# Interface mutations in a helical minibinder

The target was a Ser-Thr-rich glycosyl-phosphatidyl-inositol-anchored membrane family-domain-containing protein from Agaricales.

Target sequence: MKFFATLLASSFTVATVAAQFGSALVINTPARLVEGQSALLTWSGGVAPYELSVQAGNAPGKTLEDLGKQDGTSFTWQVDIAAGTSVEFEVVDSAGSVAQSAAVTIQ

Starting binder sequence: SMEIYRKIAKTEERIARFEEILAVLEAALKKAEKKGSSKAYIRFIKKLIRMTEEQLYLLGRRLARLEAEA

The predicted pose of the binder on its target:
């Protein structure tokens, strides 16, 4: 943030902030994940296209699996991570907004 | 790789934007409370603050992951 931009007052008002949150990016937490089965991952909001990934659920660290660019708002994931692993899903939209699911332990 | 550093820079820029938004909302809340604005309006500003704080939390986690991968 540049000093000059701050001094000219922010271009944000309560109303413009509220409008930004009206289409917020949200990714749904799958109810159940089973190694060797498919799971439907779904999200809504934000600006397409998206980047979808599987993250380690219990620590900041590494992307476990990059599921790549998504033009739509759903993806059928083949659960190929070992049972007992805690995962969470992260979606990033083309505007840079981030959403993540709650952690789910793979069965 | 160059891609990870590009993602870090984008994430940092987004964090700065939401920090600016948070400052605007906190100033608006103080002003609304001093003026005795309606309870509904004050709750609404507080909701926007919570949503902004959640974005900052998620972006902070993303930044930590990206930095660990770099």
């Amino acid at each position: 943030m540049k000093f000059f931009a701050t001094l000219l007052a922010s271009s944000f008002t309560v109303a413009t902030v509220a409008a930004q949150f009206g289409s917020a990016l949200v990714i749904n937490t799958p109810a159940r994940l089973v190694e060797g089965q498919s799971a439907l991952l779904t999200w809504s909001g934000g600006v397409a296209p998206y980047e979808l990934s599987v993250q380690a659920g219990n620590a900041p660290g590494k992307t476990l699996e990059d599921l790549g660019k998504q033009d739509g708002t759903s993806f059928t994931w083949q659960v190929d991570i070992a049972a007992g692993t805690s995962v969470e899903f992260e979606v990033v939209d083309s505007a840079g907004s981030v959403a993540q699911s709650a952690a789910v332990t793979i069965q | 790789s160059m891609e990870i550093y590009r993602k870090i820079a984008k994430t940092e820029e987004r964090i700065a934007r939401f920090e600016e938004i948070l400052a605007v909302l906190e100033a608006a809340l103080k002003k609304a409370e001093k003026k005795g604005s309606s309870k509904a309006y004050i709750r609404f500003i507080k909701k926007l603050i919570r949503m902004t704080e959640e974005q900052l939390y998620l972006l902070g986690r993303r930044l930590a992951r990206l930095e660990a991968e770099a």

All structures and effects on binding described here were computed rather than measured.

## Around the target's Phe12, Ala18 and Glu90

Round 1 introduced R17A and L48I into the starting binder, and predicted recognition of the target was poorer. In the binder's first helix, Arg17 had rested against target Phe12, whereas alanine made no lasting contact. Binder Glu20 also lost its hold on target Ser10 and Phe12. In the second helix, Ile48 kept the leucine's contact with target Ala18 and added Phe21. The losses around Phe12 may have outweighed that gain, and the starting binder remained the working design.

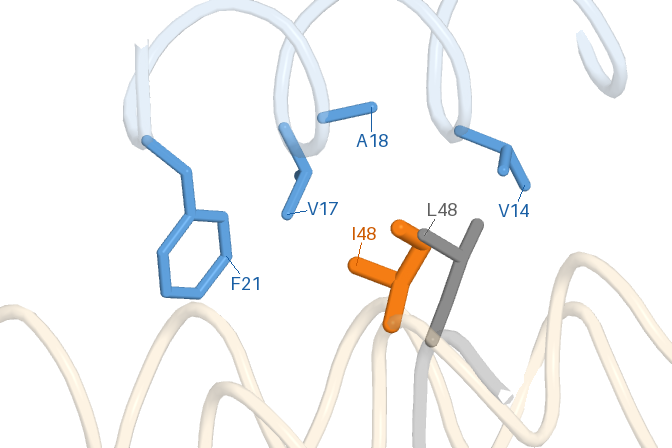
L48I beside target Val14, Val17, Ala18 and Phe21, with the old side chain in gray, the new one in orange and target residues in blue. Dashes in these pictures mark polar contacts in a single prediction; a bond that most other predictions lack is treated as absent in the text.

Round 2 combined R17L and R62E, which the model estimated to diminish binding greatly. Binder Arg17 had touched target Phe12, while Arg62 had formed a salt bridge with target Glu90 and lain against Val92 and Val98. The variant could not be placed reliably, so its contacts were unknown. Repulsion between the new glutamate and Glu90 was a plausible contributor. Neither mutation was kept.

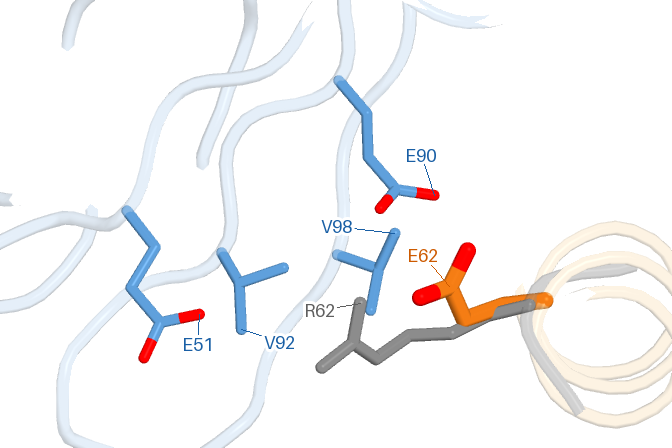
R62E, with the variant laid onto the earlier pose, near target Glu51, Glu90, Val92 and Val98.

Round 3 tested L48K with E69F, and modelled affinity seemed far lower than that of the working design. Again, no dependable bound arrangement emerged. L48K put a charge where leucine had met the nonpolar target Ala18, and E69F removed the carboxylate that had hydrogen-bonded to target Thr63. Either could have been costly, and both were discarded.

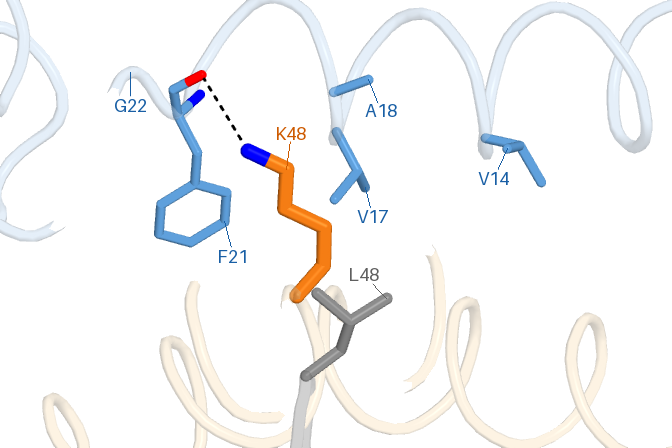
L48K with target Val14, Val17, Ala18, Phe21 and Gly22.

## The Gly96–Gln100 strand and the helical patch of the target

In round 4, the F44M/L58Y variant was predicted to bind about as well as the working design. Binder Phe44 had covered target Val14 and Ala18, but methionine only grazed Val14. Further along the second helix, Tyr58 preserved the leucine's contacts with target Val98 and Gln100 and added Ala99. Binder Leu48 and Gln55 also gained packing. The two mutations may have offset each other or mattered little, and neither was carried forward.

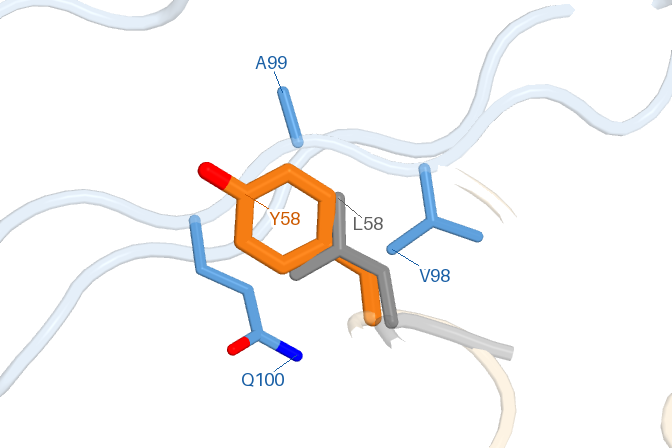
L58Y beside target Val98, Ala99 and Gln100.

Round 5 paired R14N with F44M, and computed recognition improved over the working design. Binder Arg14 had lain across target Gly96 and Ser97, hydrogen-bonding to the latter, while the shorter asparagine touched only Gly96. Met44 again made marginal contact with target Val14. Elsewhere, binder Arg17 gained a hydrogen bond to the backbone of target Ala95, and binder Lys7 and Leu48 gained packing against target Glu51 and Val17, respectively. A smaller residue at position 14 may have let its neighbours settle, although its effect was not isolated. Both mutations entered the working design.

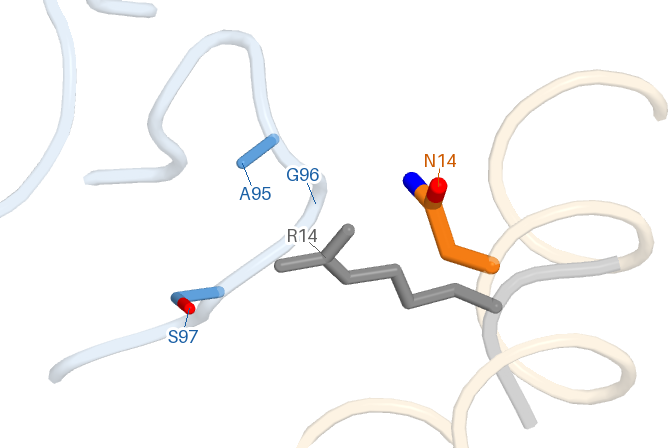
R14N next to target Ala95, Gly96 and Ser97.

Round 6 made the single mutation I21M, which the model estimated to boost binding. Isoleucine, in the first helix, had contacted target Phe12 and Val17. Methionine kept both and extended to target Gln20. Nearby, binder Phe18 also reached Gln20, binder Val24 met target Thr13, and binder Glu20 hydrogen-bonded to the backbone of target Ser11, although the packing just gained by Lys7 and Leu48 lapsed. A longer, unbranched hydrophobic chain probably fitted this patch more closely. I21M was retained.

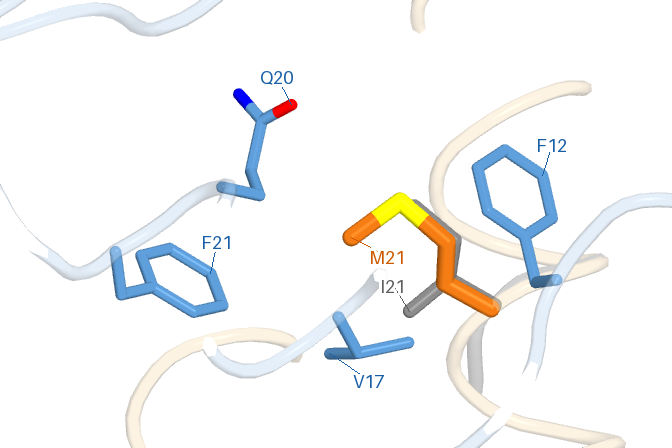
I21M among target Phe12, Val17, Gln20 and Phe21.

Round 7 brought together E3Y, V24Y and Q55V, and predicted affinity appeared much lower. Binder position 3, previously without a stable partner, now touched target Thr63 and Asp66. Tyr24 kept the valine's contacts and added packing and a backbone hydrogen bond with target Val14. Binder Gln55 had hydrogen-bonded to the backbone of target Val98 and touched Phe21 and Ser97, but valine, with no polar side-chain group, met only Ala95. The whole binder shifted, and its Lys7 lost a salt bridge to target Asp66. The new contacts may thus have reflected a displaced fit, and the variant was dropped.

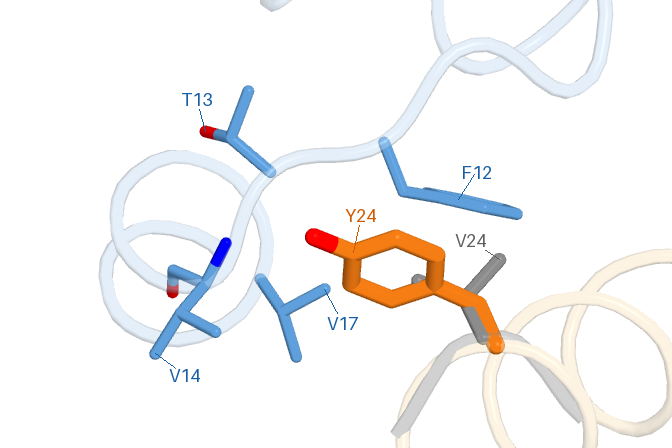
V24Y, with the old binder laid onto the new pose, near target Phe12, Thr13, Val14 and Val17.

## The target's Gly61–Thr63 and Ser10–Thr13 loops

In round 8, the M44F/R65S variant probably bound better, according to the model. Restoring phenylalanine at position 44 firmed up the contact with target Val14, which binder Leu25 now also reached. Near the end of the second helix, Arg65 had formed a salt bridge with target Glu90 and contacted target Gln55, Gly61 and Lys62. Serine gave up most of this but hydrogen-bonded to the backbones of target Gly61 and Thr63 and to the Thr63 side chain. The benefit could have come from either site, and both mutations were carried forward.

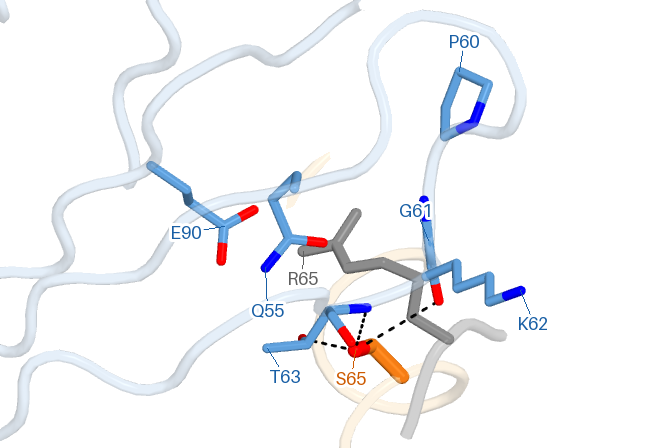
R65S with target Gln55, Pro60 through Thr63, and Glu90.

Round 9 combined E20H, R61M and S65E, and predicted recognition was far poorer than in the working design. Binder His20 lay against target Phe12, as glutamate had. Binder Arg61 had made a salt bridge with target Glu88, a hydrogen bond with Gln100 and a contact with Pro60, of which methionine kept only a trace of the last. Glu65 still touched target Gly61 but lacked the serine's hydrogen bonds. Removing a positive charge and adding a negative one near target Glu88 and Glu90 may have compounded these losses. None of the mutations was kept.

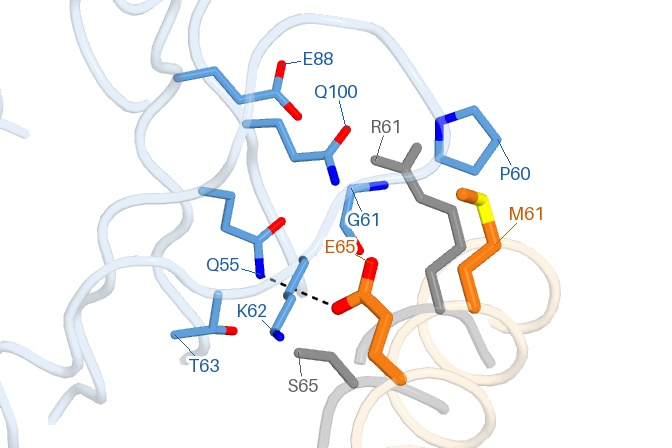
S65E and R61M near target Gln55, Pro60 through Thr63, Glu88 and Gln100.

Round 10 tested N14S and E20Q, which together were estimated to diminish binding. Binder Asn14 had sat against target Gly96, which the shorter serine scarcely reached. The new glutamine at binder position 20 maintained contact with target Phe12 and added Ala9. Looser packing at Gly96 was one possible cause, though the loss of the glutamate's charge could not be excluded. The working design was unchanged.

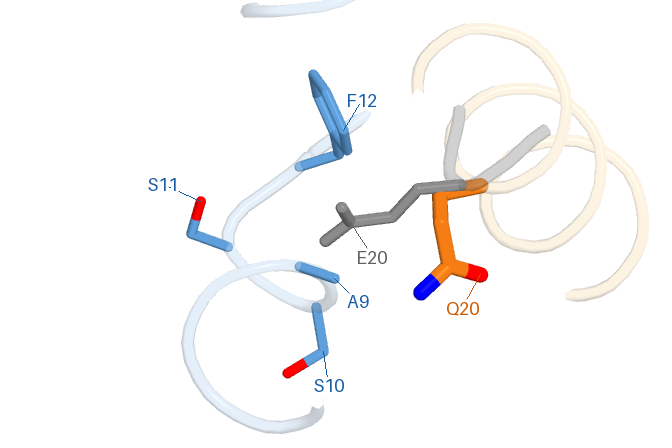
E20Q beside target Ala9, Ser10, Ser11 and Phe12.

Round 11 introduced L58M, L59N and S65R, and computed affinity seemed higher than that of the working design. Met58 added target Ala99 to the leucine's contacts with Val98 and Gln100. Asn59 exchanged packing against target Val98 for a hydrogen bond to the Gly96 backbone. The restored Arg65 regained its salt bridge with target Glu90 and hydrogen-bonded to target Gln55 and Thr63, while binder Arg61 lost its bridge to target Glu88. The second helix appeared to match both strand and loop well, but no single mutation could be credited. All three were adopted.

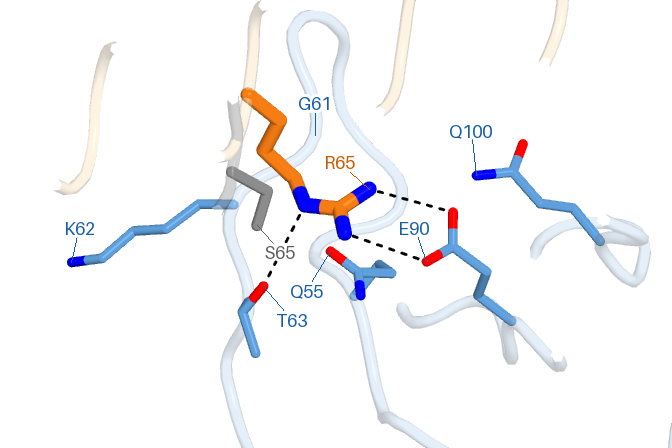
S65R with target Gln55, Gly61, Lys62, Thr63, Glu90 and Gln100.

In round 12, the R62F/R65L variant was expected to bind much worse. Both binder arginines had formed salt bridges with target Glu90. Phe62 still touched target Val92, and Leu65 still touched target Gly61 and Lys62, but the bridges and the hydrogen bonds of Arg65 were gone. Binder Glu69 also lost its hydrogen bonds to target Thr63. Nonpolar packing apparently could not replace this polar network, and the arginines stayed.

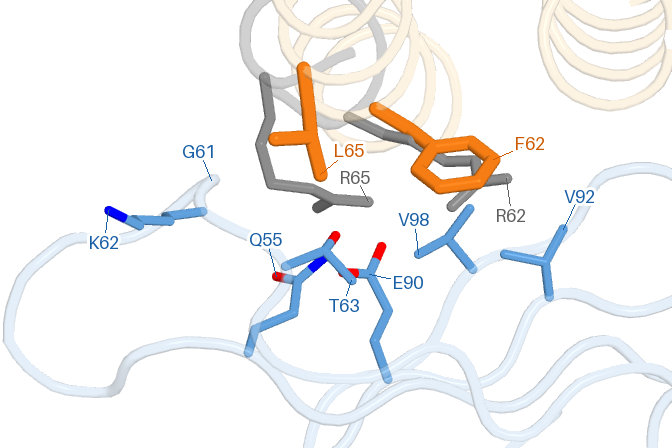
R65L and R62F near target Gln55, Gly61 through Thr63, Glu90, Val92 and Val98.

## Packing at the target's Phe21 and Val98

Round 13 paired R17Y with F18L, and modelled recognition was poorer. Binder Arg17 had hydrogen-bonded to target Gln20 and the Ala95 backbone, whereas tyrosine simply leaned on target Phe12. Binder Phe18 had spanned target Phe21 and Gly96, but leucine found no consistent partner. Each original residue had linked two separate segments of the target, which may explain why the pair was hard to replace. Both mutations were set aside.

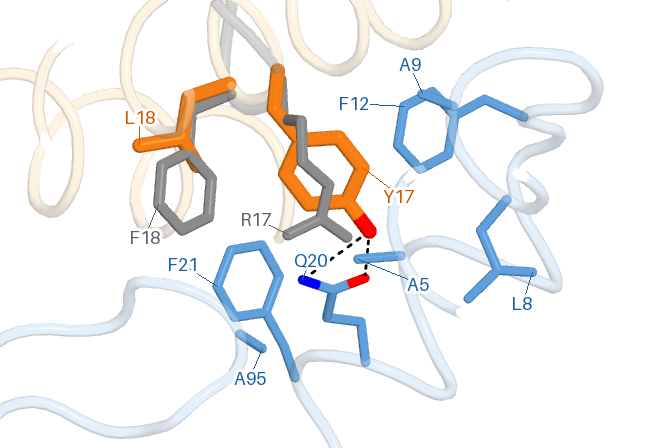
R17Y and F18L with target residues including Phe12, Gln20, Phe21 and Ala95.

Round 14 tested M58F alone, and the model estimated that it diminished binding. Methionine had stretched along target Val98, Ala99 and Gln100, while phenylalanine met only Val98. Reduced coverage of the strand was a likelier explanation than aromatic character itself, since tyrosine had reached all three residues in round 4. Met58 was kept.

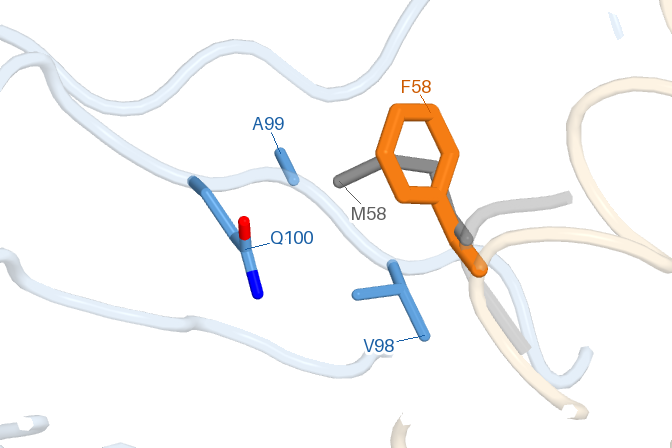
M58F beside target Val98, Ala99 and Gln100.

## Polar edges at the target's Glu51, Thr63 and Asp66

Round 15 introduced K7Y, and predicted affinity appeared lower than that of the working design. Early in the first helix, Lys7 had formed a salt bridge with target Asp66. Tyrosine hydrogen-bonded to both target Glu51 and Asp66, but a neutral hydroxyl presumably complemented this acidic patch less well than a positive charge. The lysine remained.

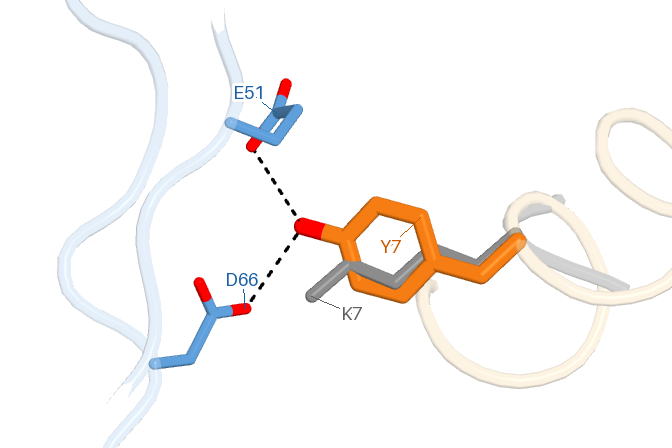
K7Y with target Glu51 and Asp66.

In round 16, the R6A/E69F variant probably bound worse, by the model's estimate. Alanine abolished the salt bridge from binder Arg6 to target Glu51 and made no lasting contact of its own. Phe69 rested on target Lys62 in place of the glutamate's hydrogen bonds to Thr63. Binder Glu3 also came close to the similarly charged target Asp66. Polar interactions suffered at both ends of the binder chain, so either mutation could have been responsible, and neither was retained.

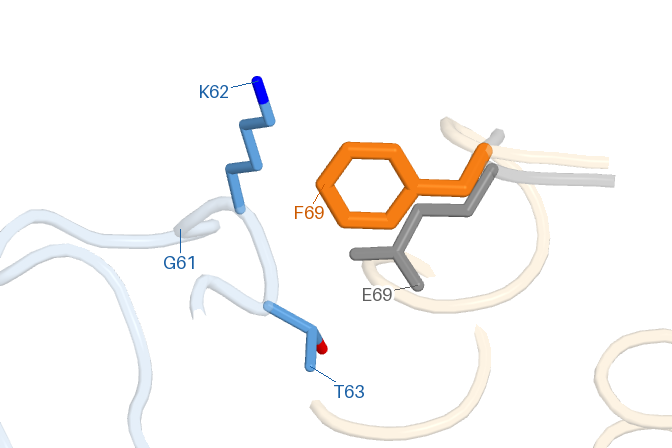
E69F beside target Gly61, Lys62 and Thr63.

Round 17 combined V24T and E69R, and computed recognition was poorer than in the working design. Thr24, similar in shape to valine, preserved the contacts with target Phe12 and Thr13 and added a hydrogen bond to Ser10. Arg69 only brushed target Thr63 and Asp66, losing the glutamate's hydrogen bonds, and binder Arg65 lost its contacts with target Lys62 and Thr63. The contacts pointed toward position 69, though the two mutations were not separated. Both were discarded.

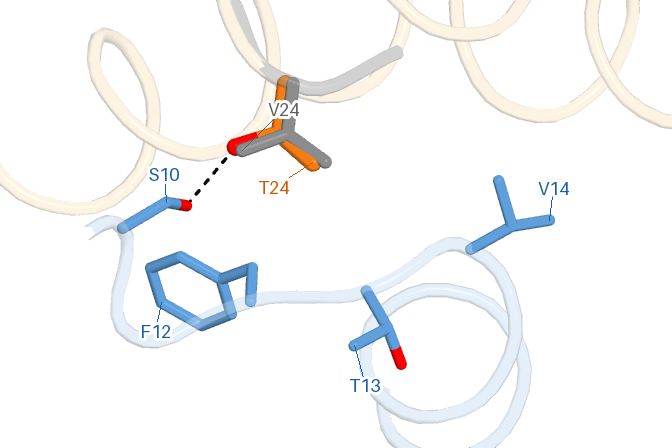
V24T near target Ser10, Phe12, Thr13 and Val14.

## The interface as a whole

The best design was the one reached in round 11. It carried R14N, I21M, L58M and L59N, with positions 44 and 65 back at their starting residues. Its interface was modelled with confidence, and its predicted binding was far better than that of the starting binder.

Final binder sequence: SMEIYRKIAKTEENIARFEEMLAVLEAALKKAEKKGSSKAYIRFIKKLIRMTEEQLYMNGRRLARLEAEA

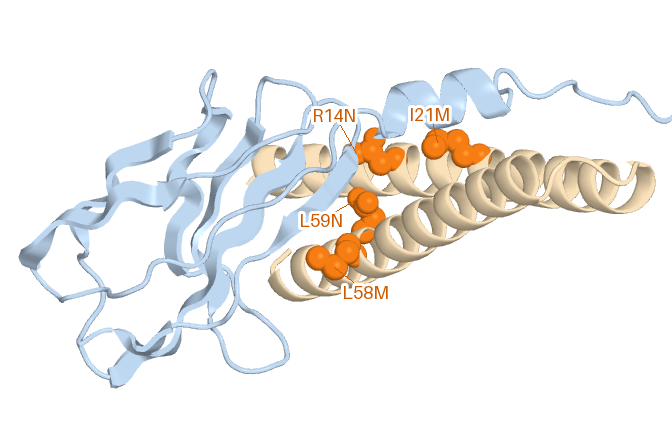
The final complex, with the target in pale blue, the binder in pale orange and the side chains that differ from the start as orange spheres.

The predictions favored a hydrophobic binder face against target Phe12, Val14, Val17, Ala18 and Phe21. Binder Phe18, Met21, Val24, Leu25, Phe44, Leu48 and Met51 supplied it, with the clearest evidence for the long, flexible Met21. Along target Ala95 to Gln100, they favored methionine over phenylalanine at binder position 58. The best design also placed Asn14 against this stretch and hydrogen-bonded to its backbone through binder Arg17, Gln55 and Asn59.

Around that core, the predictions favored positive side chains opposite the target's acids: binder Arg6 at Glu51, Lys7 at Asp66, and Arg62 and Arg65 at Glu90. Serine was also accommodated at position 65, where it hydrogen-bonded to the target loop. Binder Glu20 and Glu69 provided hydrogen bonds at target Ser10 and Thr63, and every variant that replaced either fared worse, though always alongside other mutations.

The changes to avoid, on these predictions, were removing the positive charges that face the target's acids, placing glutamate near target Glu90, putting a charge into the hydrophobic face, and trading hydrogen bonds to the target backbone for nonpolar bulk. Most of this evidence came from combined mutations, and only positions 7, 21 and 58 were tested alone.